The target is an anti-sigma factor antagonist from Bacteria candidate phyla.

Target sequence: MELQTVQTRGVTVVVLTGDLDLSAAEHIKHGLTGLILADCIEKGHSKVVVDLGAVPFIDSSGLAVLVAAMKQARATGGDLRLCALQDEVWSVLEMTGLTNHIVVHGDRQEALSSWE

Starting antibody Fv, numbered sequentially along each chain: VH: EVQLVESGGGLVQPGGSLRLSCAASGFTFSRYSMNWVRQAPGKGLEWVGEILTRYNDYTTHYAESVKGRFTISRDDSKNSLYLQMNSLKTEDTAVYYCARLGLILVYINGRLILVYPWGQGTTVTVSS VL: DIVMTQTPLSLSVTPGQPASISCKSSQSLVLFDGLLVLNWVLQKPGQSPQRLIYEGSTRVSGVPDRFSGSGSGTDFTLKISRVEAEDVGVYYCMQEKKGYTFGQGTKLEIK

All structures and outcomes described here are computed predictions, and none has been measured in a binding experiment.

The first variant carries light-chain L35F, in CDR-L1, and is predicted to destabilize the complex severely. In the starting design, this leucine rests against H101, a helical residue of the target. With phenylalanine, the antibody cannot be placed reliably on the target, so there are no new contacts to interpret. A rigid aromatic ring may simply be too large for the space that leucine occupies. The starting design remains the current lead.

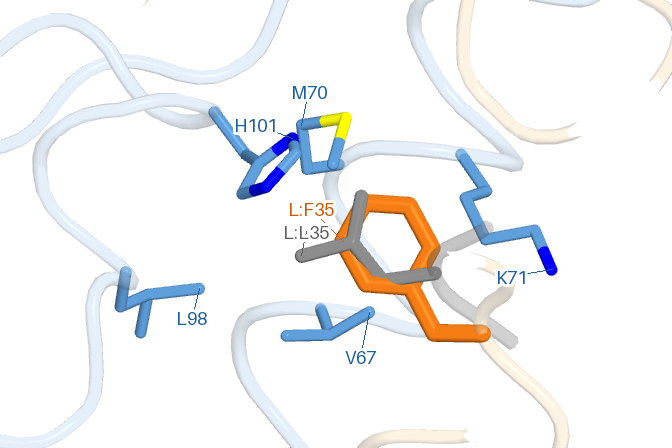
Light-chain L35F, with the old side chain in gray, the new one in orange and target residues V67, M70, K71, L98 and H101 in blue. These views use one predicted model apiece and draw its polar contacts as dashes; the description keeps to bonds found in a majority of the models.

Heavy-chain Y107K, in CDR-H3, is combined with light-chain V37S, in CDR-L1, and the modelled interface improves. The tyrosine only grazes target S114, and the lysine that replaces it finds no lasting partner. On the light chain, valine lies against target H101, which the smaller serine hardly reaches. Elsewhere, heavy-chain L103 gains contact with target I102 and light-chain F32 with target T96, while light-chain E96 loses its hydrogen bond to target H101. The changes may let neighboring residues settle differently, but the contacts offer no clear explanation, and neither change can be credited alone. Both are carried forward.

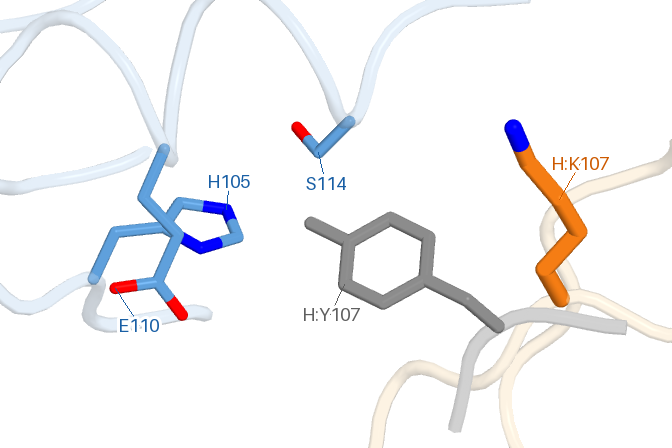
Heavy-chain Y107K, shown with target residues H105, E110 and S114.

On this background, heavy-chain L112W, in CDR-H3, is predicted to stabilize the complex. Leucine and tryptophan both lie against target S114, in a helical stretch near the C-terminus. Since the partner is the same, a plausible reading is that the broad indole ring covers this surface more fully than leucine can. The variant becomes the current lead.

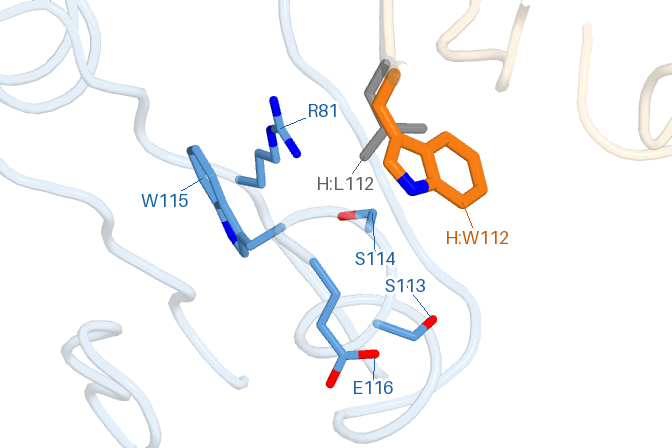
Heavy-chain L112W beside target R81, S113, S114, W115 and E116.

With heavy-chain L114Y, also in CDR-H3, the modelled interface improves. Leucine makes only glancing contact with target V103. Tyrosine sits against target V103 and R74 and forms hydrogen bonds to target R74 and D79. Its chemistry appears well matched to this mixed patch, because the ring can cover nonpolar atoms while the hydroxyl can both donate and accept hydrogen bonds. In the same loop, heavy-chain K107 gains a hydrogen bond to the backbone of target E116, and heavy-chain L103 loses contact with target I102. The change joins the current lead.

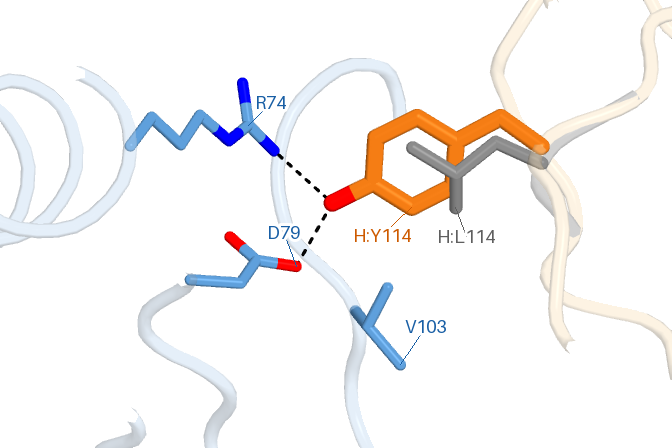
Heavy-chain L114Y with target R74, D79 and V103.

Light-chain S37T leaves the predicted stability of the complex about the same. Threonine, like serine, only brushes target H101, although heavy-chain W112 picks up a hydrogen bond to the backbone of target S114. The added methyl group seems to find little to do, and either small hydroxyl-bearing side chain serves here. The current lead keeps serine.

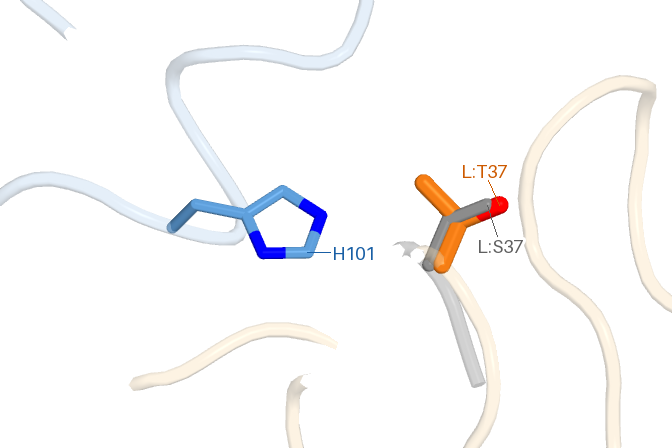
Light-chain S37T next to target H101.

In CDR-L2, light-chain E55K is predicted to destabilize the complex. Glutamate forms a salt bridge with target R74 and a hydrogen bond with target H101. Lysine makes neither and brings its own positive charge close to that arginine. The likely cost is therefore both the loss of an attraction and the introduction of a repulsion. Glutamate is retained.

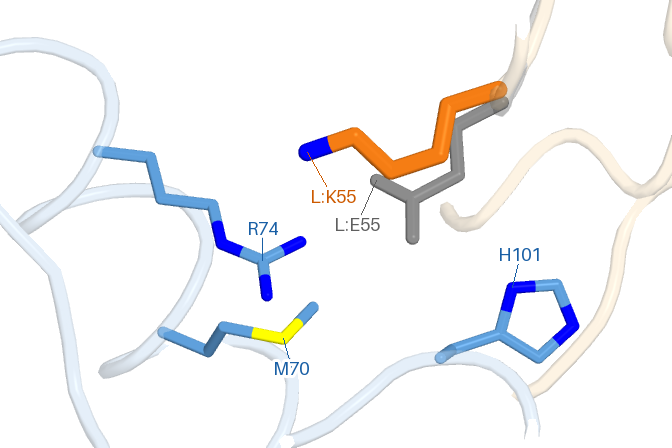
Light-chain E55K among target residues M70, R74 and H101.

The modelled interface is essentially unchanged by heavy-chain Y55F, in CDR-H2. Both aromatic rings lie against target D87 and W90, and the hydrogen bond to target S91 survives because it comes from the antibody backbone. The tyrosine hydroxyl thus appears dispensable at this position. Removing it brings no clear advantage, however, and the current lead keeps tyrosine.

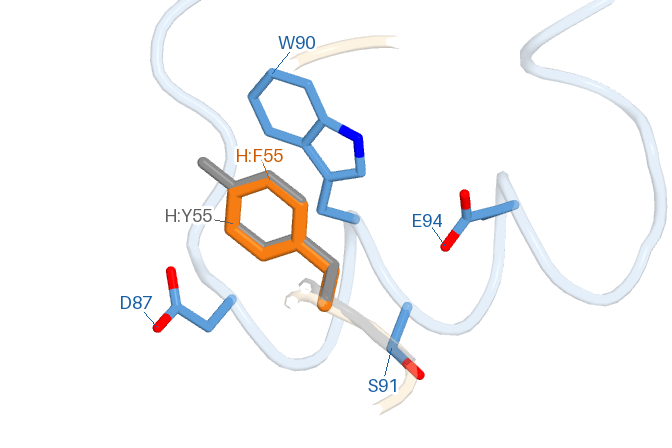
Heavy-chain Y55F with target D87, W90, S91 and E94.

Light-chain G34D, in CDR-L1, is predicted neither to stabilize nor to destabilize the complex appreciably. Glycine hydrogen-bonds to target K71 through its backbone. Aspartate preserves that bond, rests against the lysine and forms a salt bridge with it, while heavy-chain W112 gains a hydrogen bond to the backbone of target S114. Additional contacts need not make a better design: charged groups give up favorable interactions with water when they pair, which may offset the attraction here. The change is not kept.

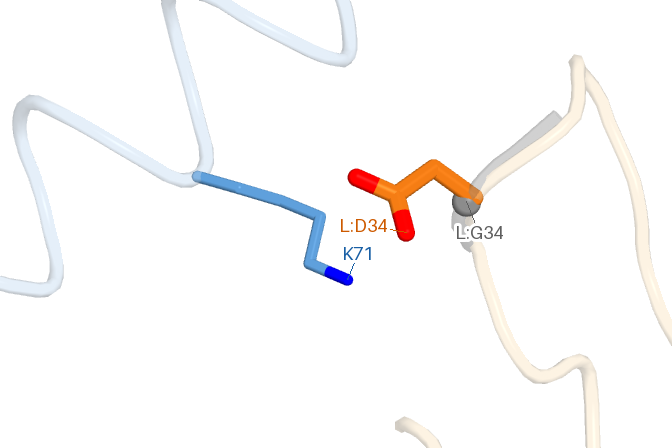
Light-chain G34D beside target K71.

When heavy-chain L103W, in CDR-H3, is paired with light-chain G34R, the modelled interface deteriorates. In the current lead, heavy-chain L103 touches target H101 and V103 and shares a backbone-to-backbone hydrogen bond with target N100. Tryptophan spreads across target residues N100 to V103 and bonds to the backbone of target T99 instead. Its neighbors lose ground: heavy-chain R100 and K107 give up hydrogen bonds to the backbones of target T99 and E116, respectively, and heavy-chain L105 parts from target R81.

On the light chain, the new arginine contacts target V67, A68 and K71, but it lacks glycine's backbone hydrogen bond and approaches the positive charge of target K29. Light-chain F32 also gains contact with target A64, and light-chain L35 with target V67 and K71. Either a disturbed CDR-H3 or charge repulsion could outweigh these additions, and this variant alone cannot distinguish them. Neither change is adopted.

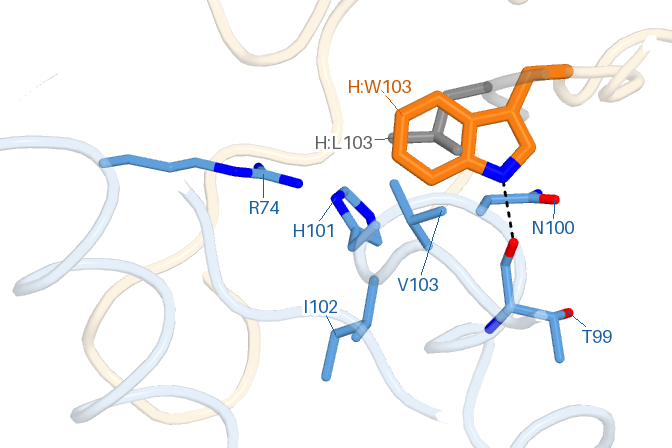
Heavy-chain L103W with target R74 and the stretch from T99 to V103.

Light-chain F32L, in CDR-L1, has little effect on predicted stability. Phenylalanine spans a largely nonpolar patch formed by target L63, V67, T96 and L98, of which leucine reaches only L63. Meanwhile, light-chain D33 comes to lie against target V67 and A68 and takes over the backbone hydrogen bond to target K71 from light-chain G34. Light-chain E96 loses contact with target H101. The rearranged CDR-L1 contacts may compensate for the smaller side chain. Phenylalanine stays in the current lead.

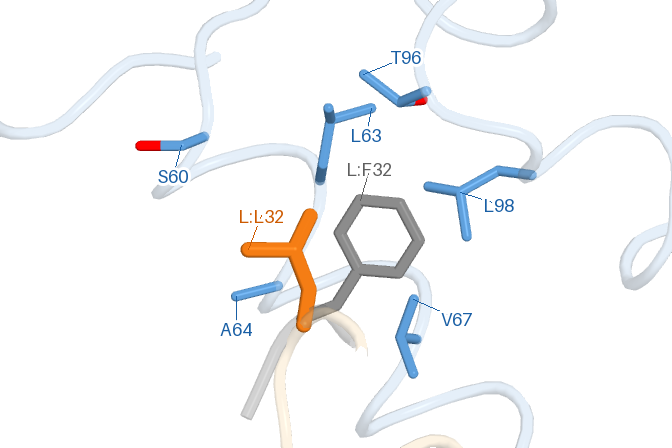
Light-chain F32L with target S60, L63, A64, V67, T96 and L98.

Together, heavy-chain R31Y in CDR-H1 and heavy-chain L103Y in CDR-H3 are predicted to destabilize the complex. The arginine leans on target W90 and forms a salt bridge with target E110. Its replacement touches both residues and hydrogen-bonds to target E110 and the backbone of target G106, but cannot supply the charge pair. Heavy-chain Y103 covers target N100 to V103, exchanging leucine's backbone bond with N100 for hydrogen bonds to the backbones of target T99 and I102.

Further contacts appear between heavy-chain W112 and the backbone of target S114, and between light-chain F32 and target S60 and A64. However, heavy-chain Y114 no longer rests against target R74, and heavy-chain R100 and L105 again lose their contacts with target T99 and R81. These repeated losses suggest that a large ring at heavy-chain position 103 displaces its neighbors, although the missing salt bridge may also matter. The current lead stands.

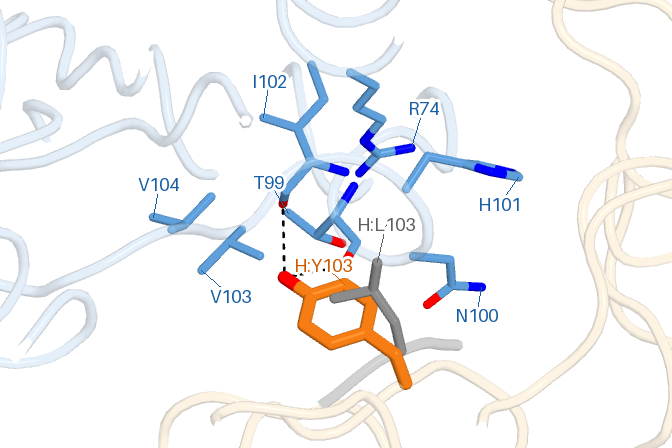
Heavy-chain L103Y with target R74 and the stretch from T99 to V104.

With heavy-chain L52F, in CDR-H2, the modelled interface holds steady. Leucine lies against target E94, and phenylalanine extends the contact to target M95. At the same time, heavy-chain N56 loses touch with that methionine, so the larger residue seems merely to take over a neighbor's role. Leucine is retained.

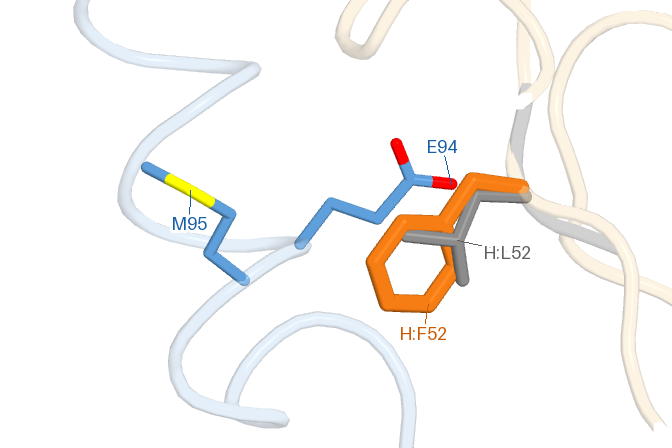
Heavy-chain L52F beside target E94 and M95.

Light-chain F32M leaves the complex about as stable as the current lead in the prediction. Methionine keeps phenylalanine's contacts with target L63 and V67 and adds target A64, but does not reach target T96 or L98. As in the leucine variant, light-chain D33 settles against target V67 and A68 and replaces light-chain G34 as the backbone partner of target K71. This patch appears to accept hydrophobic side chains of several shapes. The change is not carried forward.

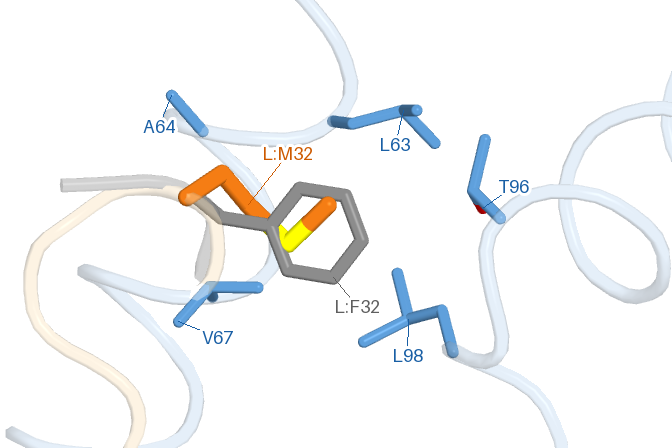
Light-chain F32M with target L63, A64, V67, T96 and L98.

Heavy-chain N56Q, in CDR-H2, makes no appreciable difference to predicted stability. Both amides hydrogen-bond to the side chain and backbone of target S91 and touch target M95. The longer glutamine fits less closely against target S91 and rests on target E94 without asparagine's hydrogen bond to it. Preserving the bonds to the serine may be enough to make the exchange neutral. Asparagine remains.

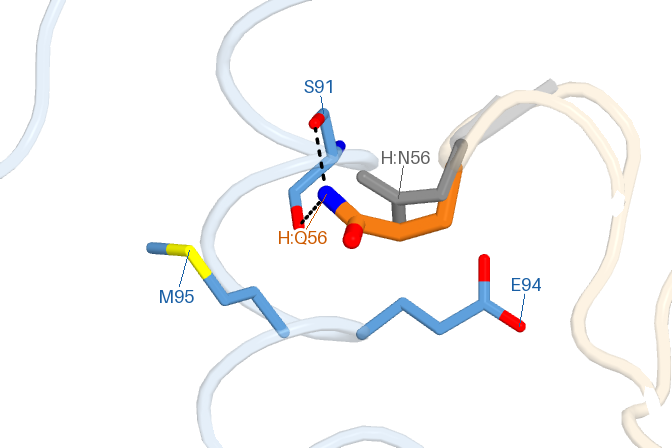
Heavy-chain N56Q with target S91, E94 and M95.

When light-chain G34R is made alone, the modelled interface neither improves nor deteriorates noticeably. Arginine trades glycine's backbone hydrogen bond to target K71 for contact with target A68 and K71, and it again lies near the like charge of target K29. Heavy-chain W112 gains a hydrogen bond to the backbone of target S114. Because the arginine is tolerated by itself, heavy-chain L103W is the likelier cause of the deterioration when they are paired, though an effect of the combination cannot be excluded. Glycine is kept.

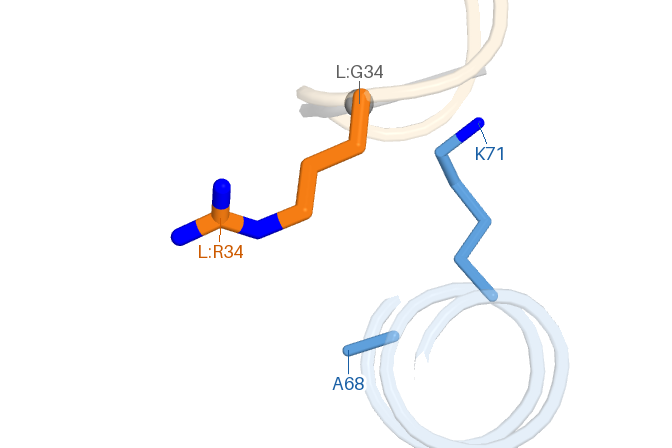
Light-chain G34R beside target A68 and K71.

The best design in the series carries heavy-chain Y107K, L112W and L114Y together with light-chain V37S. Its interface is modelled with confidence, and the changes are predicted to stabilize the complex greatly relative to the starting design.

Final sequence: VH: EVQLVESGGGLVQPGGSLRLSCAASGFTFSRYSMNWVRQAPGKGLEWVGEILTRYNDYTTHYAESVKGRFTISRDDSKNSLYLQMNSLKTEDTAVYYCARLGLILVKINGRWIYVYPWGQGTTVTVSS VL: DIVMTQTPLSLSVTPGQPASISCKSSQSLVLFDGLLSLNWVLQKPGQSPQRLIYEGSTRVSGVPDRFSGSGSGTDFTLKISRVEAEDVGVYYCMQEKKGYTFGQGTKLEIK

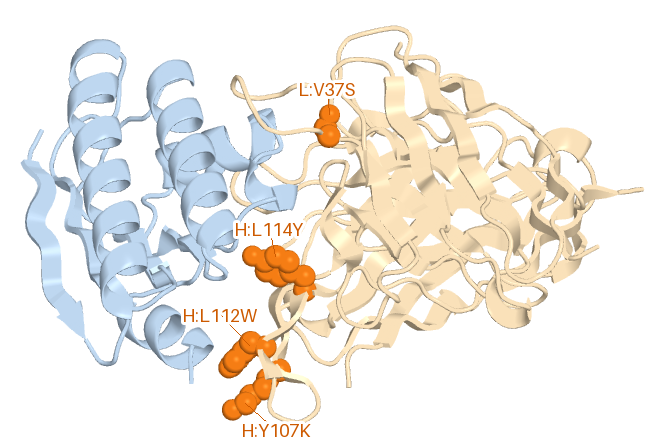
The whole final complex, with the target in pale blue, the antibody in pale orange and side chains that differ from the start as orange spheres.

Against this target, the predictions favor a CDR-H3 with aromatic residues in selected places: tryptophan at heavy-chain 112, against target S114, and tyrosine at heavy-chain 114, where ring and hydroxyl can engage target R74, D79 and V103. Lysine at heavy-chain 107 and serine at light-chain 37 are favored as a pair, with threonine an acceptable substitute for the serine. Light-chain 55 is best left acidic, facing target R74 and H101.

On either side, the modelled interface allows more choice within a chemical class. The target helix from D87 to M95 accepts leucine or phenylalanine at heavy-chain 52, tyrosine or phenylalanine at heavy-chain 55 and either amide at heavy-chain 56. The patch around target L63 takes phenylalanine, leucine or methionine at light-chain 32, while neither charge offers an advantage over glycine at light-chain 34.

The predictions disfavor a positive charge at light-chain 55 and added bulk beside target H101. Leucine is strongly preferred to phenylalanine at light-chain 35, and it is probably preferable to a large aromatic residue at heavy-chain 103, although that inference rests on paired changes.